Student: How does a binder grip a site that mixes aromatic rings, acidic side chains and exposed backbone? The target is the divalent cation tolerance protein CutA from Verrucomicrobiota: MNDYRLVLVTAPDMESARKLVKGAVERRFAACGKIISNIESHYWWEGKLQSNLECQLLYKTHNERIGDLQDWIVSEHPFETPEFVVIPLESGLEKYLDWIKAETGATDA

The starting minibinder has 93 residues: MSWFDRLSPREQRQVRKIERMHSEKYGVPSFTGFRAANGNLFVYDPNGEFAGFVPKTPSPHKALIDPSMAERLSPADKREGKRLARELKRALQ

The predicted pose of the binder on its target:
Amino acid sequence: MNDYRLVLVTAPDMESARKLVKGAVERRFAACGKIISNIESHYWWEGKLQSNLECQLLYKTHNERIGDLQDWIVSEHPFETPEFVVIPLESGLEKYLDWIKAETGATDA
Amino acid sequence: MSWFDRLSPREQRQVRKIERMHSEKYGVPSFTGFRAANGNLFVYDPNGEFAGFVPKTPSPHKALIDPSMAERLSPADKREGKRLARELKRALQ
Repeated sequence: MNDYRLVLVTAPDMESARKLVKGAVERRFAACGKIISNIESHYWWEGKLQSNLECQLLYKTHNERIGDLQDWIVSEHPFETPEFVVIPLESGLEKYLDWIKAETGATDA
Repeated sequence: MSWFDRLSPREQRQVRKIERMHSEKYGVPSFTGFRAANGNLFVYDPNGEFAGFVPKTPSPHKALIDPSMAERLSPADKREGKRLARELKRALQ
């Protein structure tokens, strides 16, 4: 298993999404972050089926930065219990993965 | 005993997060909380501006830190939030 990760985070709106993505990239907690707007979330809350328009954040990062990224999300996310789901990347273009490592300052340690 | 001291530990943590995030954005350091009859907590800054919302029932889609999030509140919570904001702003004159 390599050291590269995709991280899923849901944000309530574009303002929050931009803050969460830009801040993480500026701090090198992720190499990049993508925002998919206008996603529909459906979930049960207090016995009622709820529906919201939200944003899906997609971060590409190195395993060494997961803790920093998680701390950033927990600290700055407007939700009490934000989505933070880590998916290992099975493979990728070598130069692209090298770029992720370089931009996150990972040391292979 | 202050309104903050009467909150549960969970609510206290959420209020501290609301205060920090709102203060970082707007530079306003102190806050007032009001508990609605349904158990939900509304948090306002000293200018009477809405700072955040802590629901009685936790959810990964609730806990509002930003006024733009207020639109996700129920109609009853929106009405109560607007009423409390008006009362607080009047008291600050």

Tutor: Rings generally want nonpolar cover, while polar groups need partners. All structures and outcomes here are computed, with no experiment behind them. Mutated residues are always the binder's, and the residues they touch are the target's.

Student: The starting design, our baseline, has no reliable placement on the target. Is it predicted to bind more strongly with methionine in place of Gln14, in its first helix?

Tutor: No, it appears comparable. There is still no dependable pose to interpret.

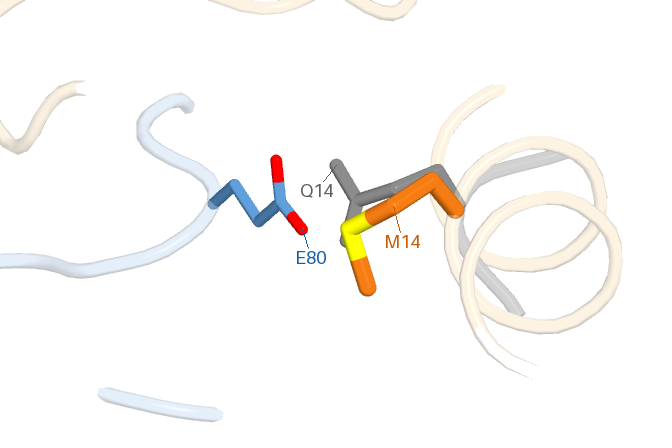
Methionine in place of Gln14 is shown near Glu80, with the old side chain gray, the new one orange and the target blue. These views use one predicted model apiece and draw its polar contacts as dashes; the discussion ignores those that don't recur across predictions.

Student: Do arginine in place of helix residue Lys25, leucine in place of loop residue Thr57 and serine in place of loop residue Ala63 disrupt association?

Tutor: No, predicted association is promoted, and this becomes the baseline. A defined pose emerges: Leu57 lies against Trp45 and Glu46, with a backbone hydrogen bond to Trp45, and Ser63 meets Phe79. Arg25 has no lasting partner, so the loop mutations seem likelier contributors, though none is isolated.

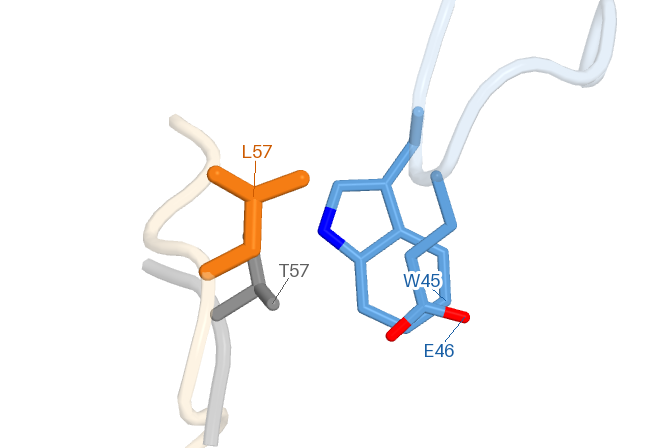
Leucine in place of Thr57 is shown with target Trp45 and Glu46.

Student: At those new contacts, is there any benefit from valine in place of Leu57 and threonine in place of Ser63?

Tutor: None. The pair is a large predicted liability, and the pose becomes uncertain. Both side chains branch next to the backbone, which may crowd the loop.

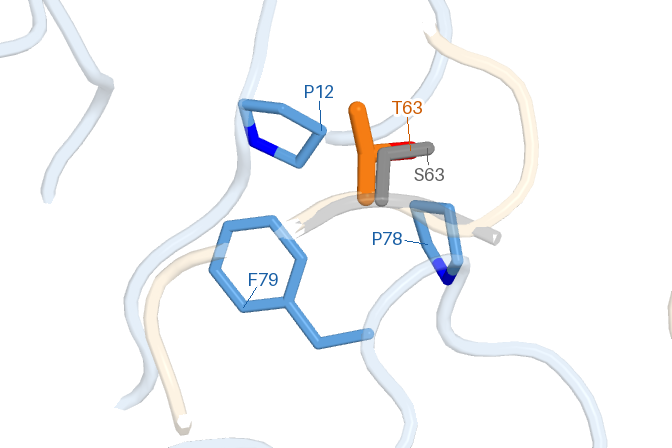
Threonine in place of Ser63 is shown with target Pro12, Pro78 and Phe79.

Student: Loop residue Pro58 only grazes Trp45 and Glu80. Would lysine in its place raise or lower binding?

Tutor: Neither; predicted binding is about the same. Such a marginal contact probably offers the charge little.

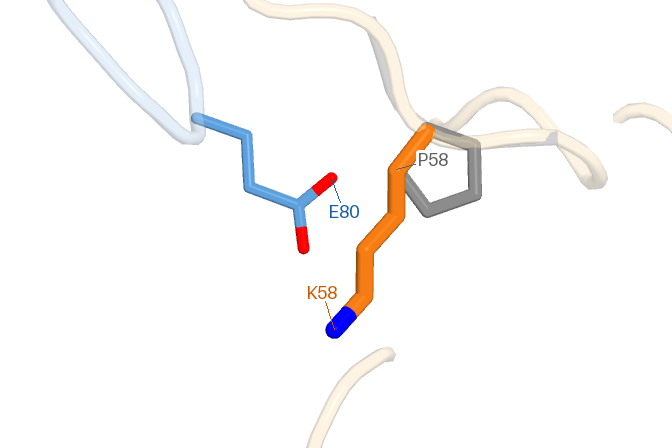
Lysine in place of Pro58 is shown with target Glu80.

Student: In the loop, Lys62 touches Trp45 and hydrogen-bonds to Tyr43, while Leu64 touches Glu80 and bonds backbone to backbone with Pro78. Should I prioritize arginine in place of Lys62, glutamate in place of Ser63 and isoleucine in place of Leu64?

Tutor: No, predicted binding falls sharply, leaving no trustworthy pose. Glutamate may sit badly against Phe79 on an acidic surface, but the other mutations could contribute.

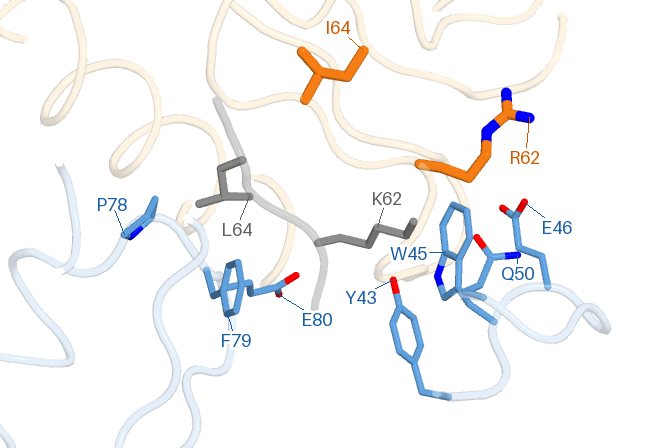
Arginine in place of Lys62 and isoleucine in place of Leu64 are overlaid on the earlier pose, near target Tyr43, Trp45, Pro78 and Glu80.

Student: Helix residue Lys17 hydrogen-bonds to the backbone of Val74, His77 and Phe79. What happens with isoleucine in its place, plus isoleucine in place of Leu57 beside Trp45?

Tutor: Complex formation is predicted to be strongly disfavoured, with no clear docking. Isoleucine's side chain cannot donate lysine's hydrogen bonds, and its branching may also fit position 57 poorly.

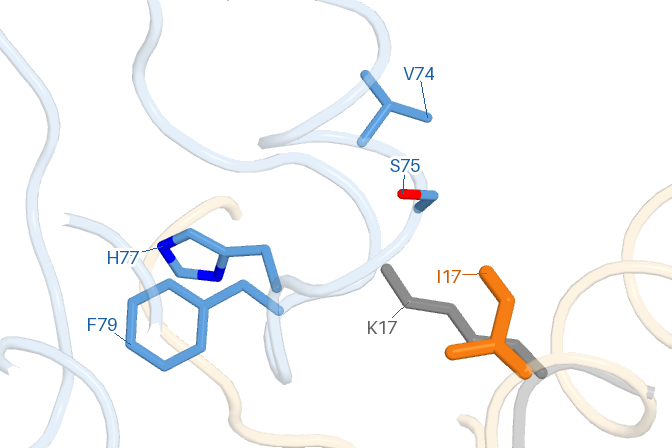
Isoleucine in place of Lys17 is shown with target Val74, Ser75, His77 and Phe79.

Student: Is arginine in place of Lys62 alone, beside Tyr43 and Trp45, predicted to strengthen binding?

Tutor: No, it appears comparable. Arginine keeps both contacts and adds a hydrogen bond to Gln50 without evident gain. That points the earlier triple's loss toward positions 63 and 64.

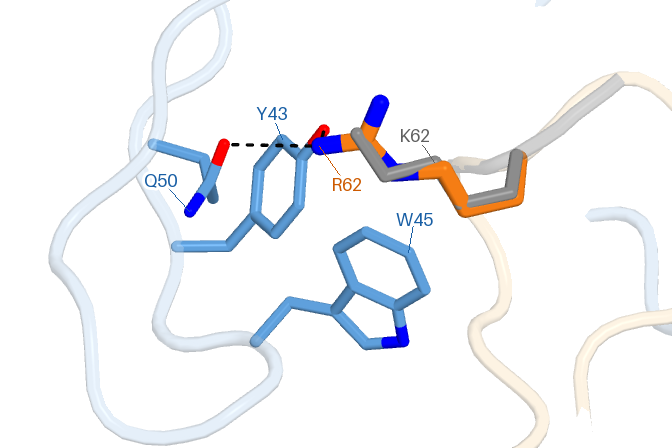
Arginine in place of Lys62 is shown with target Tyr43, Trp45 and Gln50.

Student: Gln14 now touches Glu80. Loop residue His61 rests on Tyr43, hydrogen-bonds to Glu54 and makes a backbone bond with Asn52. Do isoleucine in place of Gln14, arginine in place of His61 and leucine in place of Ser63 disrupt association?

Tutor: Yes, predicted association is disrupted, and the placement is unreliable. The larger loop side chains may not fit, though this step cannot separate the causes.

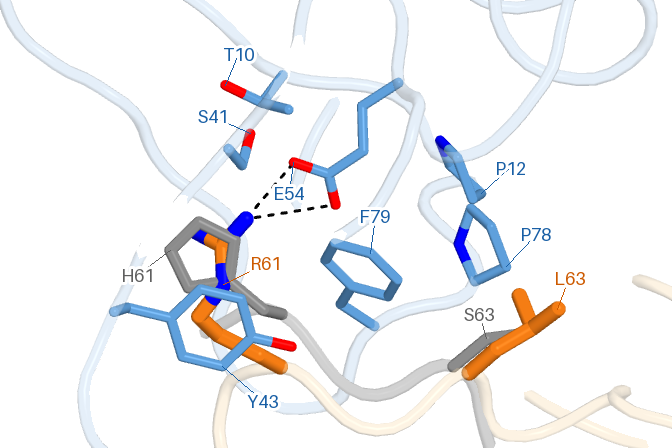
Arginine in place of His61 and leucine in place of Ser63 are shown with target Pro12, Tyr43, Glu54 and Phe79.

Student: Loop residues Ser59 and Ile65 touch Trp45 and Pro78 respectively. Any benefit from methionine in place of Gln14, asparagine in place of Ser59 and leucine in place of Ile65?

Tutor: Yes, a predicted benefit, and all three enter the baseline. Met14 and Leu65 keep their predecessors' partners, while Asn59 spans Trp45 and Tyr43, hydrogen-bonding to the latter. Binder Pro55 now touches Trp45, and Pro58 gains a backbone bond to it. Fuller coverage of these rings plausibly helps.

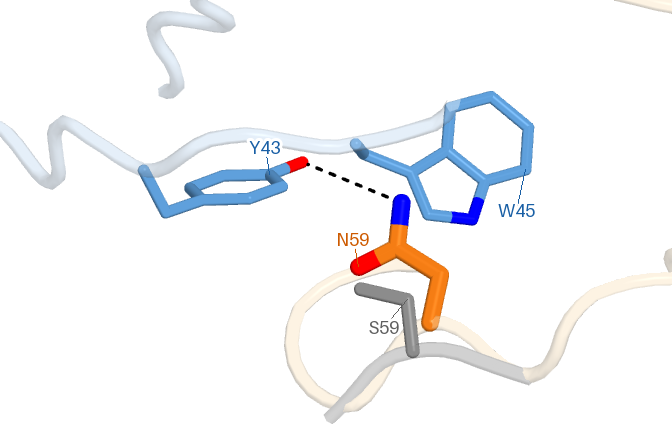
Asparagine in place of Ser59 is shown with target Tyr43 and Trp45.

Student: Loop residue Pro60 just brushes Phe79 and Thr81. Would isoleucine in its place, with glutamine in place of Met14 and phenylalanine in place of Asn59, raise or lower binding?

Tutor: Lower it, by prediction. Ile60 reaches Thr81 and Gln14 still meets Glu80. Phe59 touches both rings but loses the hydrogen bond to Tyr43, which may be part of the cost.

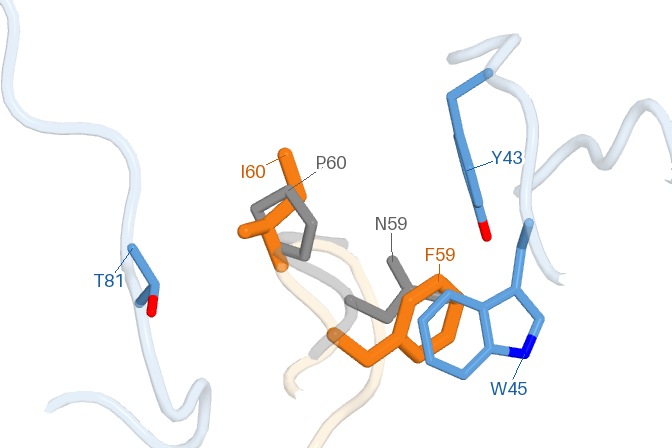
Phenylalanine in place of Asn59 and isoleucine in place of Pro60 are shown with target Tyr43, Trp45 and Thr81.

Student: Leu64 now lies against both Phe79 and Glu80. Should I prioritize isoleucine in its place, with proline in place of Asn59?

Tutor: No, predicted binding falls. Ile64 keeps only its backbone bond to Pro78, and Pro59 keeps only Trp45. Neighbouring contacts shift too, suggesting that these more constrained residues reshape the loop.

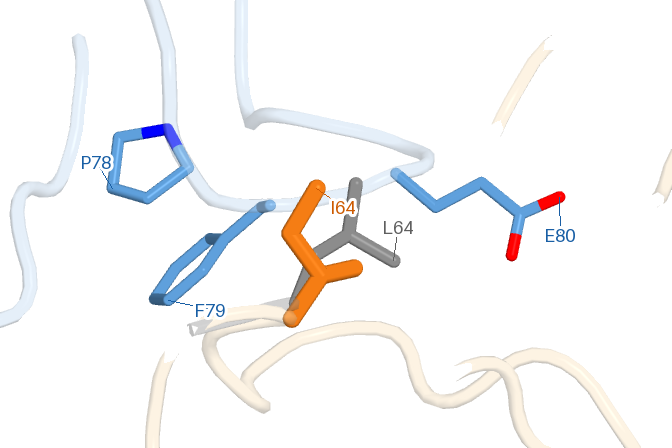
Isoleucine in place of Leu64 is shown with target Pro78, Phe79 and Glu80.

Student: Binder Pro46, in a loop, has no stable target contact. What does alanine in its place do?

Tutor: Complex formation is predicted to be favoured, giving a new baseline. Ala46 has no steady partner either. Elsewhere, binder Arg25 gains a salt bridge to Glu15, binder Glu24 approaches the like-charged Glu76, and some packing is lost. Any effect is presumably indirect.

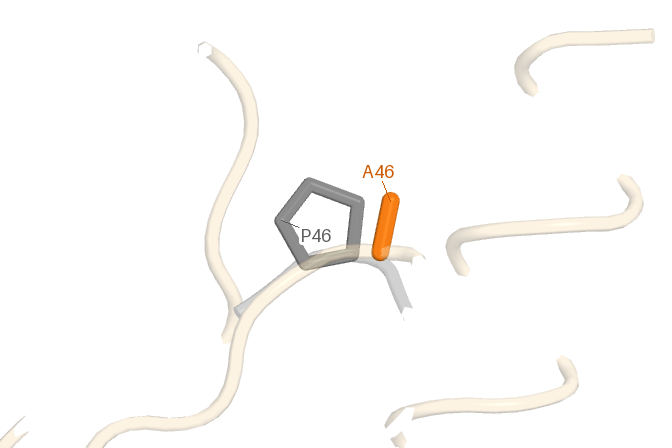
Alanine in place of Pro46 is shown, with no target residue close enough to draw.

Student: Back at the Glu80 and Trp45 contacts, are arginine in place of Met14, methionine in place of Leu57 and threonine in place of Leu64 predicted to strengthen binding?

Tutor: No, it appears far weaker. Arg14 adds hydrogen bonds to the backbone of Pro78 and Phe79, and Met57 preserves leucine's contacts. But Thr64 no longer covers Phe79 and Glu80, and binder Lys17 loses its bond to Phe79. Those losses may outweigh the additions.

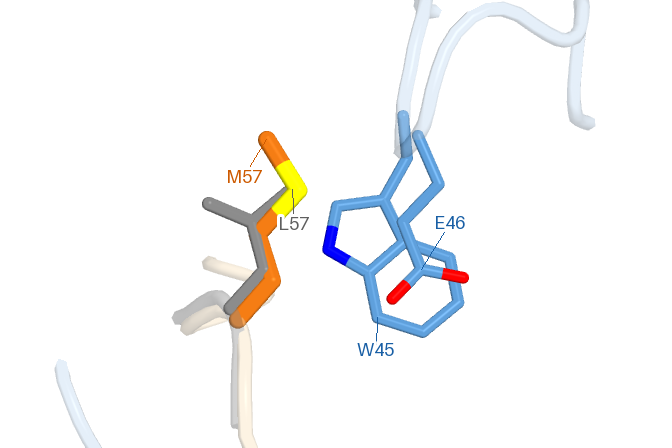
Methionine in place of Leu57 is shown with target Trp45 and Glu46.

Student: Does tyrosine in place of Pro60, that light contact with Phe79 and Thr81, disrupt association?

Tutor: Yes, in the prediction it does. Tyr60 settles against Thr81, but binder Leu57 lets go of Trp45 and Glu46. New contacts from binder Lys62 and Met69 apparently cannot compensate.

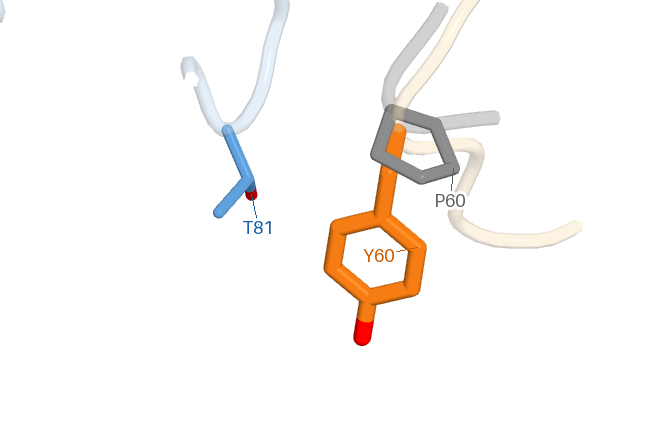
Tyrosine in place of Pro60 is shown with target Thr81.

Student: Any benefit from that same tyrosine together with histidine in place of Pro29, a loop residue without a steady partner?

Tutor: Yes, a predicted benefit, and both join the baseline. Tyr60 again meets Thr81, but Leu57 holds on, and binder Arg10 regains packing against Glu80. Comparison with the previous step implicates His29, yet it makes no lasting target contact, so the mechanism is unclear.

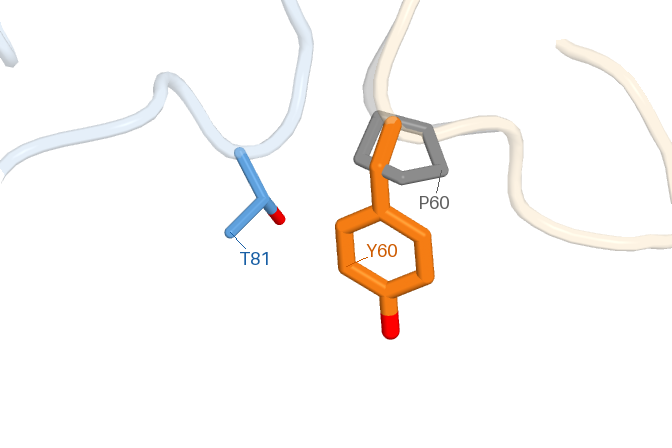
Tyrosine in place of Pro60 is shown in this variant with target Thr81.

Student: Lys17 bonds to the target's backbone, and Arg25 pairs with Glu15. Would glutamate in place of Lys17 and alanine in place of Arg25 raise or lower binding?

Tutor: They are expected to lower it greatly, and no reliable pose remains. Glutamate cannot donate hydrogen bonds to backbone carbonyls, and alanine cannot form a salt bridge; either could matter.

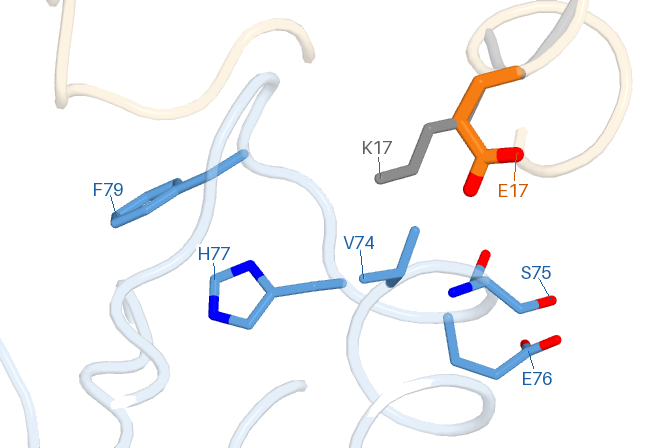
Glutamate in place of Lys17 is overlaid on the earlier pose, near target Val74, Glu76, His77 and Phe79.

Student: Should I prioritize leucine in place of Tyr60, by Thr81, and phenylalanine in place of His61, by Tyr43, Asn52 and Glu54?

Tutor: No, predicted binding falls steeply. Leu60 keeps Thr81, and Phe61 touches Tyr43 and Trp45, but the bonds to Asn52 and Glu54 vanish, as does Leu57's hold on Trp45. A ring alone seems unable to replace histidine.

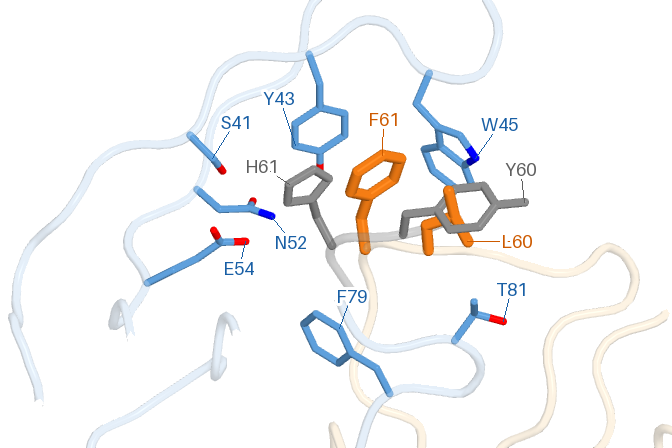
Phenylalanine in place of His61 and leucine in place of Tyr60 are shown with target Tyr43, Trp45, Asn52, Glu54 and Thr81.

Student: Lys62 now only leans on Trp45. What is the outcome of leucine in its place?

Tutor: It is predicted to leave complex formation about the same. Leucine also touches Trp45, so the charge seems dispensable.

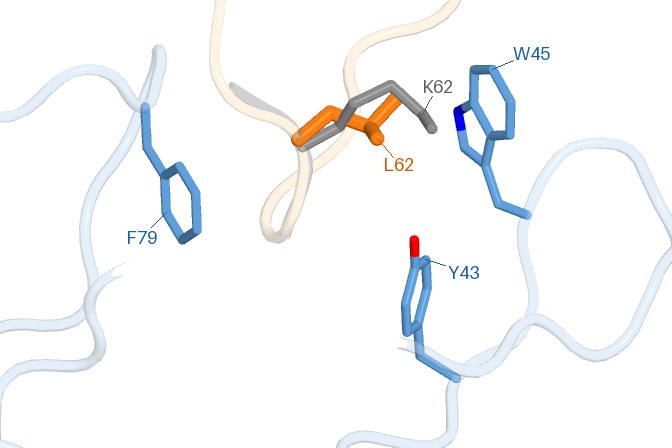
Leucine in place of Lys62 is shown with target Tyr43, Trp45 and Phe79.

Student: Which design comes out best overall?

Tutor: The baseline carrying Met14, Arg25, His29, Ala46, Leu57, Asn59, Tyr60, Ser63 and Leu65. Its interface is confidently modelled, and it is predicted to bind far better than the start: MSWFDRLSPREQRMVRKIERMHSERYGVHSFTGFRAANGNLFVYDANGEFAGFVPKLPNYHKSLLDPSMAERLSPADKREGKRLARELKRALQ

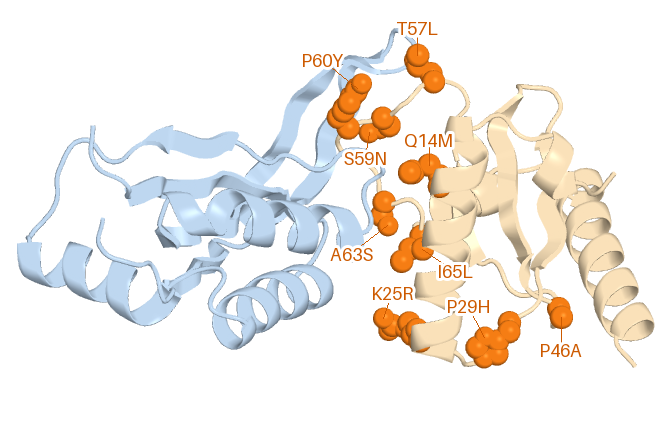
The final complex shows the target in pale blue and the binder in pale orange, with side chains that differ from the start as orange spheres.

Student: So what does this target want?

Tutor: In the binder's helix, the predictions favour positive side chains: Lys17 toward the backbone of Val74, His77 and Phe79, and Arg10, Arg20 and Arg25 toward Glu80, Glu76 and Glu15. In the loop, they favour leucine at 57 against Trp45, asparagine at 59 across Tyr43 and Trp45, histidine at 61 bonding to Glu54, a small serine at 63 by Phe79, and leucine at 64 covering Phe79 and Glu80.

Binder positions 58 and 62 tolerate the changes tried, while tyrosine at 60 is favoured only alongside His29. The predictions argue against branching next to the backbone at 57, 63 or 64, bulk at 63, and removing the hydrogen-bonding groups at 17 or 61, though those warnings rest on combined mutations.